Nanobody changes against a DUF721 domain-containing protein, one design at a time

The target is a DUF721 domain-containing protein from Flavobacteriales, shown here perhaps as only one domain of the whole chain. The binder is a nanobody, and each design below is compared with its parent, the best design so far. Both structures and binding outcomes here are computed, and none has been measured.

Target sequence: MKRINETSSIKEVLNSFFNQKQINQGVVNSKIGIAWKKTAGNQLSKYTKDIYLKKNTLFIRVSNPMLKEEISYSKKKIIELINSELEKDIVEKIVLL
Starting nanobody: QVQLVESGGGLVQAGGSLRLSCAASGSTSRILNRGWYRQAPGKQRELVAAILLGRTIIYADSVKGRFTLSRDNAKNTVYLQMNSLKPEDTAVYYCNVTGLGDYWGQGTQVTVSS

This is the structural model for those sequences.
Amino acid sequence: MKRINETSSIKEVLNSFFNQKQINQGVVNSKIGIAWKKTAGNQLSKYTKDIYLKKNTLFIRVSNPMLKEEISYSKKKIIELINSELEKDIVEKIVLL
Amino acid sequence: QVQLVESGGGLVQAGGSLRLSCAASGSTSRILNRGWYRQAPGKQRELVAAILLGRTIIYADSVKGRFTLSRDNAKNTVYLQMNSLKPEDTAVYYCNVTGLGDYWGQGTQVTVSS
């Protein structure tokens, strides 16, 4: 375990925090497509035009209005399943585009 | 984990009916989509019918009007009622669920003789 000296420059502490946050977001963003495919399956994935995570909000663009409405009723379940697949409680909210 | 048990396949004459069942066990509260696919010899596996997001039912064009997908949530089971069967419906039928992972049954053979 690497110990950071308390008298270390504020820049070093901020850079360490910033880099760690960037790496986590990069890993989560690269996994979103995989997790969605596994969660949504082939058919729902075909109707998904775009999916991405921005902070703690998952944005989903769906081409079929009926499925868009059905997703709105399943947001809590989708959040639970996506977070389980990501092995991290990152997604807090879903916005349908 | 989810385990799927398929039943109801068999041999039937053209014009006849069969009812397939797929019972799910394990982490079933995490199932988002459920459906049936089929694969005939030498062909790719194709969608037959699916329930998406627990509400929206879709059918392949080739089975619309003849097949009906239904469910019994208390038994964690989906059913595929297949009426007016044709020889081209002959295939191995697979149950599929998605949600927490992507799971497939072992398949059940449906053979429709002319």
């Amino acid at each position: 375990m690497k110990r950071i000296n308390e008298t270390s420059s504020i820049k070093e502490v901020l850079n360490s925090f910033f880099n760690q946050k960037q790496i986590n977001q990069g890993v989560v963003n690269s996994k979103i497509g995989i997790a969605w495919k596994k969660t949504a399956g082939n058919q729902l994935s075909k109707y998904t035009k775009d999916i991405y995570l921005k902070k703690n909000t998952l944005f989903i663009r769906v081409s079929n209005p009926m499925l868009k409405e059905e997703i709105s009723y399943s947001k809590k379940k989708i959040i639970e399943l996506i977070n389980s697949e990501l092995e991290k409680d990152i997604v807090e909210k879903i916005v349908l585009l | 984990q989810v385990q799927l048990v398929e039943s109801g396949g068999g041999l039937v004459q053209a014009g006849g009916s069969l009812r397939l069942s797929c019972a799910a066990s394990g982490s079933t509260s995490r199932i988002l989509n459920r459906g049936w696919y089929r694969q005939a010899p030498g062909k790719q596996r194709e969608l037959v019918a699916a329930i998406l997001l627990g509400r929206t039912i879709i059918y392949a064009d080739s089975v619309k009007g003849r097949f009906t997908l239904s469910r019994d949530n208390a038994k964690n089971t989906v059913y595929l009622q297949m009426n007016s069967l044709k020889p081209e419906d002959t295939a191995v039928y697979y149950c599929n669920v998605t949600g927490l992972g992507d799971y497939w049954g072992q398949g059940t053979q449906v053979t429709v003789s002319s």

Both chains are numbered sequentially from their first residue, so the nanobody numbers don't follow an antibody scheme. The target site is mostly helical. It has greasy residues (L44, L67, I71, I78, L81), acids (E70, E80) and lysines (K38, K77). In the starting nanobody, the first loop (S29 to N33) lies near T39, A40, K77 and L81. The second (L52 to I58) covers Q43, L44, L67 and E70, with R55 forming a salt bridge to E70. The third (T98 to D102) meets T39 and G41.

How would S29W, L32S, N33L and L52V together change the predicted interaction with the target? They would weaken it, by a large margin. In the parent, binder L32 packs against target T39, K77, I78 and L81, L52 packs on Q43 and L67, and N33 hydrogen-bonds to the backbone of A40. The model gives no reliable placement for the new side chains. One likely factor is that serine at 32 is too small and polar to replace leucine's greasy contacts. The parent stays.

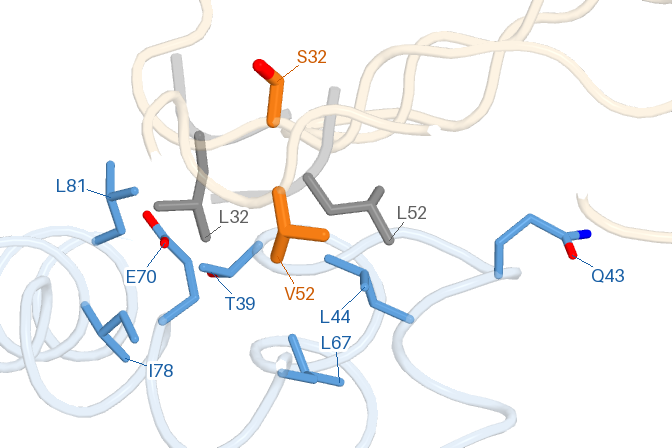
Close-up of L32S and L52V near target residues T39, Q43, L44, L67, E70, I78 and L81, with the old side chain gray, the new one orange and the target's residues blue. Throughout, dashed lines are the polar contacts of just the one model drawn; the text follows the consensus of the predictions, so the two can differ.

Do L52R and R55G do anything to predicted binding at all? Yes, they weaken it, and heavily. Binder L52 sits on target Q43 and L67, while R55 packs on E70 and Y73 and pairs its positive charge with E70. The new contacts can't be read with confidence. Probably a charged arginine suits the surface by L67 poorly, and glycine has no side chain with which to reach E70. The parent is kept.

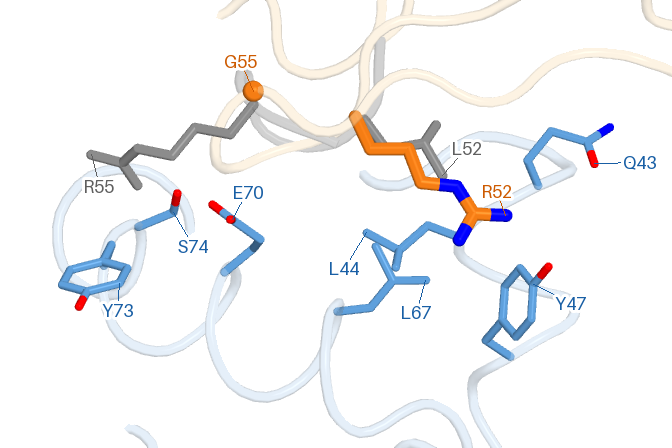
Close-up of L52R and R55G near target residues Q43, L44, Y47, L67, E70, Y73 and S74.

Are S29G, N33Y, L52Y and I58W harmful or helpful to the modelled complex? Harmful, and by a wide margin. The parent's S29 hydrogen-bonds to target K77 through its own backbone, N33 holds the backbone of A40, and L52 and I58 both pack on Q43. Where the replacements settle is uncertain. Three of them are much bulkier than what they replace, so crowding is a plausible reason. The parent carries on.

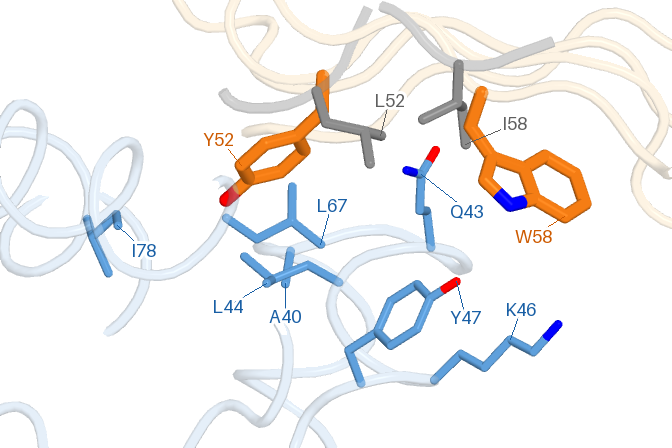
Close-up of L52Y and I58W near target residues A40, Q43, L44, K46, Y47, L67 and I78.

Does the pair N33F and L52I sacrifice predicted binding strength? Yes, strength is sacrificed, though less drastically than in the designs above. L52I swaps one greasy side chain for another of the same size. N33F is the sharper change: phenylalanine's side chain can't make the hydrogen bond that N33 makes to the backbone of target A40. That loss may be the reason, but the pose is unclear and the two changes aren't separated. The parent is unchanged.

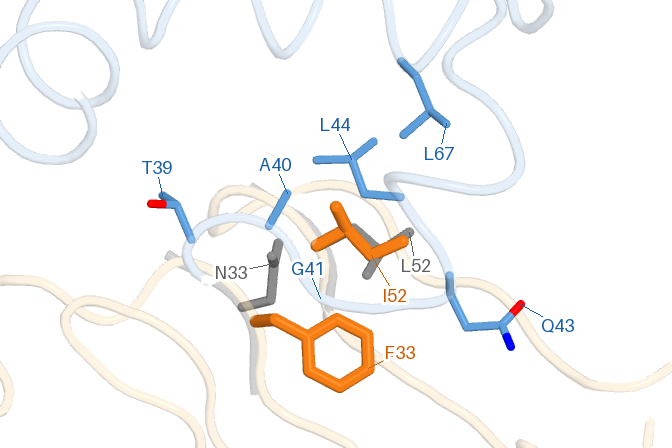
Close-up of L52I and N33F near target residues T39, A40, G41, Q43, L44 and L67.

What is the best estimate for I31V, L32T, I58V and D102L: is binding strengthened, weakened or preserved? Weakened, by this prediction. I31 contributes a backbone hydrogen bond to target K77, I58 packs on Q43, and D102 makes only slight contact with K38. L32 has the broadest greasy contact of the four, and threonine there is smaller and more polar, which may account for the drop. No dependable pose shows what the new residues do. The parent remains.

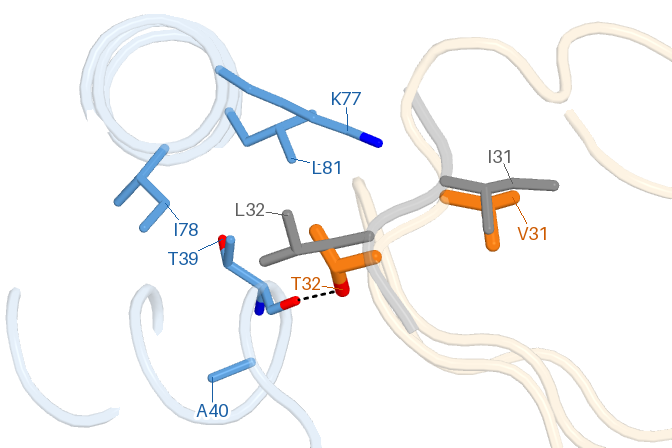
Close-up of L32T and I31V near target residues T39, A40, K77, I78 and L81.

Up, down or flat: how do R30L, I31D, L52I and G99N together affect predicted binding? Flat. Here the contacts can be followed. L30 only grazes target L81, D31 has no steady partner, and N99 loses the hydrogen bonds G99 made to T39. The hydrogen bond from T98 to T39's backbone goes too. In return, I52 keeps Q43 and L67 and adds L44, while N33 now bonds to T39's backbone and packs on G41. Gains and losses may simply offset each other. With no improvement, the parent stays.

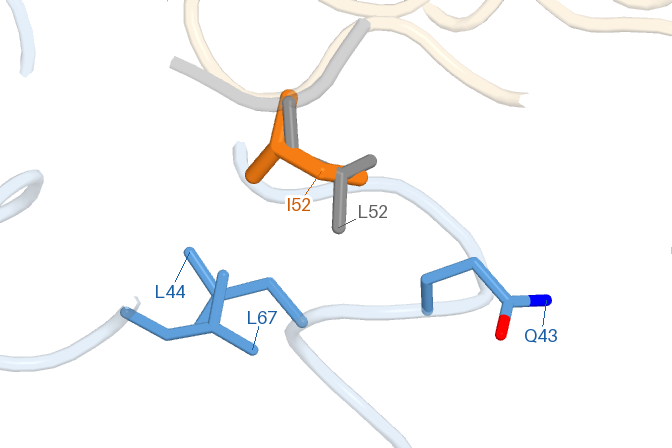
Close-up of L52I near target residues Q43, L44 and L67.

How would N33M and G99E change the predicted interaction? They would weaken it. The parent's N33 bonds to the backbone of target A40, and G99 pairs backbone to backbone with T39. Methionine's side chain can't replace the hydrogen bond of asparagine, a probable part of the loss. The effect of glutamate at 99 can't be told apart from it, and the modelled pose is unsure. The parent is retained.

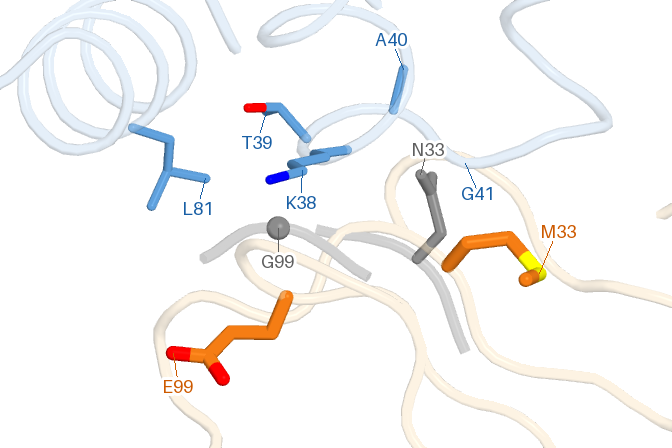
Close-up of N33M and G99E near target residues K38, T39, A40, G41 and L81.

Do R30M and D102P do anything to predicted binding? Yes, they strengthen it, by a large margin. R30 packed on target L81 alone, whereas M30 packs on both K77 and L81. P102 now rests firmly on K38, which D102 only grazed. Nearby, T98 gains A40 and L100 gains L81. A likely contribution is that methionine is greasy and uncharged, so it suits L81 and doesn't set a second positive charge beside K77. The two changes came together, so neither can claim the gain alone. This design becomes the parent.

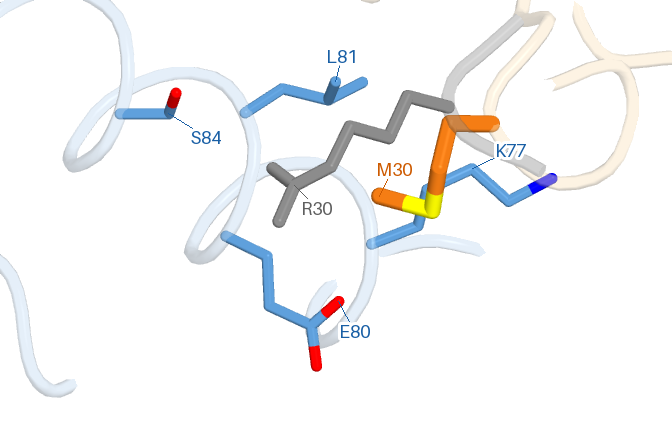
Close-up of R30M near target residues K77, E80, L81 and S84.

Are S29D and L32T harmful or helpful to the modelled complex? Harmful, strongly so. D29 hardly contacts target K77, losing the backbone hydrogen bond S29 made. T32 gains a hydrogen bond to T39's backbone but gives up L32's packing on K77 and L81. The third loop also loses its hydrogen bonds to T39. The one new bond at 32 probably can't repay so much lost contact. The parent, with M30 and P102, stands.

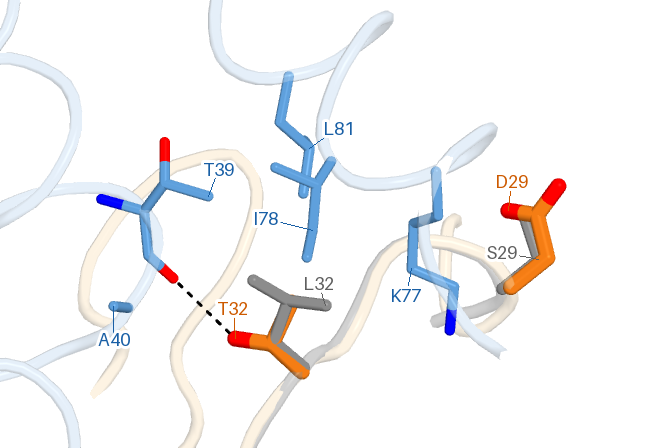
Close-up of L32T and S29D near target residues T39, A40, K77, I78 and L81.

Does the set S29A, I31T, L32D and L53I sacrifice predicted strength? Yes, a great deal of it. L53I is a mild swap between greasy side chains, in a spot where L53 packs on target L44, E70 and I71. L32D is far more drastic, putting a negative charge where leucine packed on L81, and that is a likely source of trouble. The pose is too uncertain to confirm it. The parent holds.

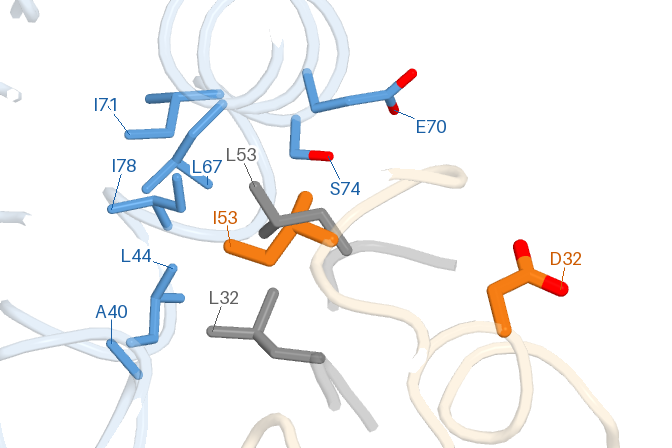
Close-up of L53I and L32D near target residues A40, L44, L67, E70, I71, S74 and I78.

And L53I with R55Y: would the best estimate be stronger, weaker or preserved binding? Stronger, as modelled. I53 keeps the same neighbors, target L44, E70 and I71. Y55 gives up arginine's salt bridge with E70 but still packs there and adds a backbone hydrogen bond. G54 and T56 also form new hydrogen bonds to E70. These may together outweigh the lost charge pairing, though the two changes aren't separated. The design becomes the parent.

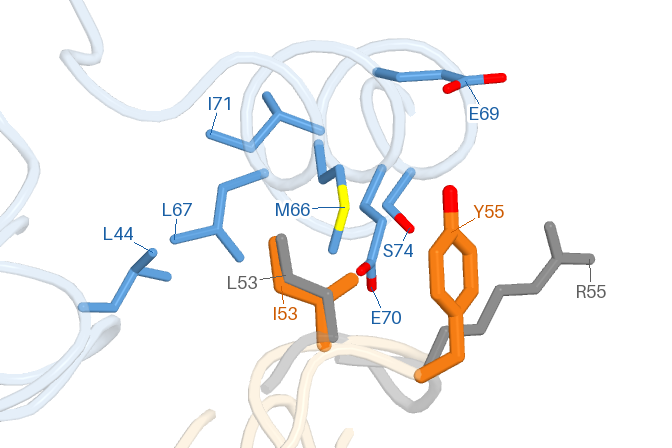
Close-up of L53I and R55Y near target residues L44, M66, L67, E69, E70, I71 and S74.

Up, down or flat: how do I53V and Y55R affect predicted binding? Flat. V53 keeps target L44, E70 and I71 and also touches L67. R55 keeps the backbone hydrogen bond to E70 but not tyrosine's packing. Valine is still greasy, which probably helps it to stand in for isoleucine. The parent, with I53 and Y55, remains.

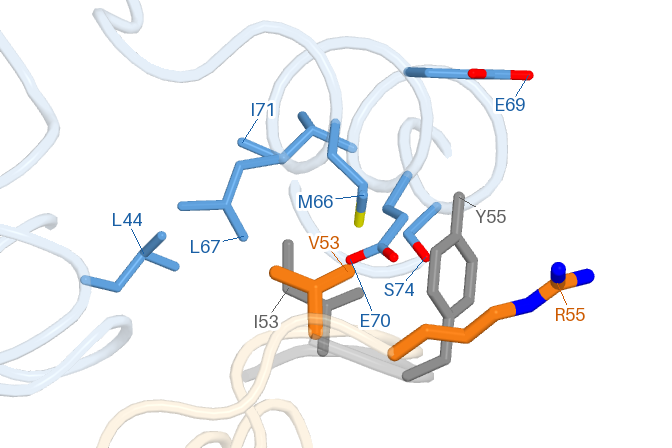
Close-up of I53V and Y55R near target residues L44, M66, L67, E69, E70, I71 and S74.

How would L52G and I53S change the predicted interaction? They would weaken it severely. In the parent, L52 packs on target Y47 and L67, and I53 on L44, E70 and I71. Glycine has no side chain to pack and serine's is small and polar, so the greasy center of this loop is probably lost. No trustworthy pose shows the result. The parent stays in place.

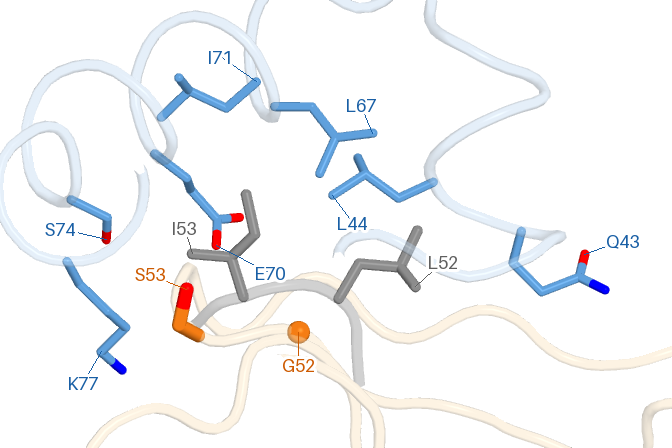
Close-up of I53S and L52G near target residues Q43, L44, L67, E70, I71, S74 and K77.

Do I53L, G54I, Y55R and L100W do anything to predicted binding? Yes, they strengthen it. L53 keeps I53's contacts, and R55 keeps the backbone hydrogen bond to target E70. I54 holds G54's backbone bond to E70 and now packs on E70 and Y73. W100 extends L100's contact with L81 to E80 and S84. The larger greasy surfaces at 54 and 100 are the likeliest reason, but their shares can't be divided. This design becomes the parent, and positions 53 and 55 are back to their starting residues.

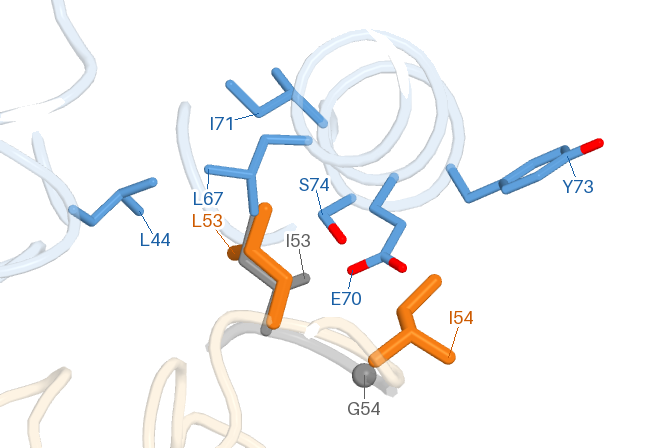
Close-up of I53L and G54I near target residues L44, L67, E70, I71, Y73 and S74.

Are I31P and T56Y harmful or helpful to the modelled complex? Harmful, by a wide margin. P31 scarcely meets target K77, and S29 loses its backbone hydrogen bond there, though M30 gains one. Y56 packs on N64, M66 and L67 and bonds to N64, but T56's hydrogen bonds to E70 are gone. The new contacts probably don't make up for those lost at E70 and K77. The parent is kept.

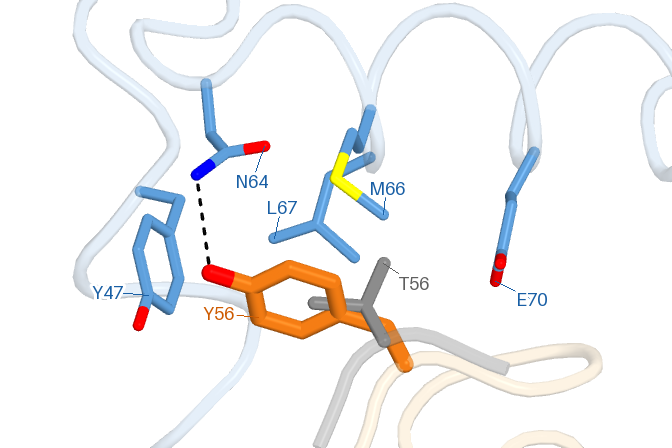
Close-up of T56Y near target residues Y47, N64, M66, L67 and E70.

Does the set L53R, I54V, T56S and G99S sacrifice predicted strength? Yes, by a large amount. I54V and T56S are modest swaps that keep the character of the side chain. L53R is not: it puts a charged group where leucine packs on target L44 and I71, and that is a reasonable suspect. The model offers no firm pose, so the share of each change stays open. The parent is unchanged.

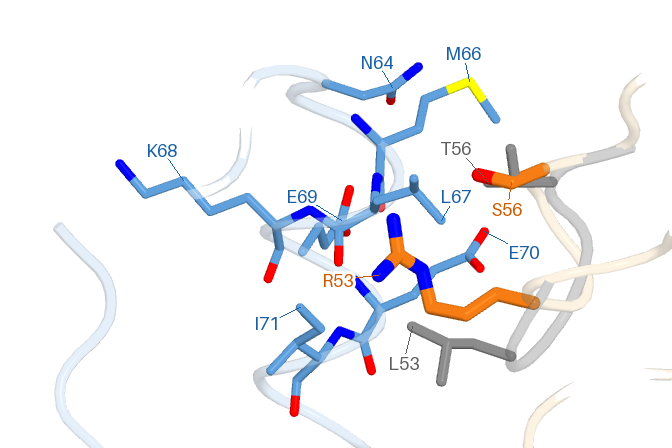
Close-up of L53R and T56S near target residues N64, M66, L67, K68, E69, E70 and I71.

The best design overall is therefore the one that introduced I54 and W100. It differs from the start by R30M, G54I, L100W and D102P, and is predicted to bind far better than the start.

Final nanobody: QVQLVESGGGLVQAGGSLRLSCAASGSTSMILNRGWYRQAPGKQRELVAAILLIRTIIYADSVKGRFTLSRDNAKNTVYLQMNSLKPEDTAVYYCNVTGWGPYWGQGTQVTVSS

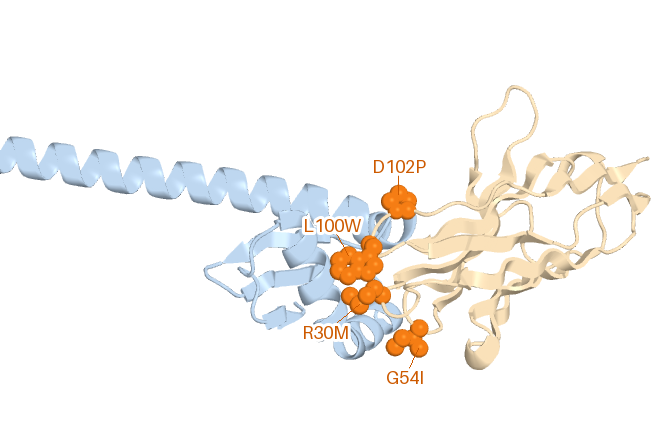
The whole final complex, with the target pale blue, the binder pale orange, and the side chains that differ from the start as orange spheres.

What does this target want from a binder? The predictions favor a greasy second loop. Position 53 accepts leucine, isoleucine or valine over target L44 and I71, while serine and arginine appear only in designs that fall far behind. At 52, leucine is the safe choice. Isoleucine appears in one flat design and one weaker one, and glycine, arginine and tyrosine only in poor ones. Isoleucine at 54 looks useful beside Y73, and threonine at 56 is worth keeping for its bonds to E70. Position 55 tolerates arginine or tyrosine.

In the first loop, the predictions favor leucine at 32, since serine, threonine and aspartate all come with losses, and asparagine at 33, since no greasy or aromatic replacement there does well. Methionine at 30 suits the ground between K77 and L81. In the third loop, tryptophan at 100 reaches L81 and its neighbors, proline at 102 covers K38, and glycine at 99 is best left alone. What to avoid is charge or small polar groups in the greasy patches, and changes that cost the backbone bonds to K77, T39 and E70. Most of these changes were made in company, so each lesson is a strong hint, not a proven rule.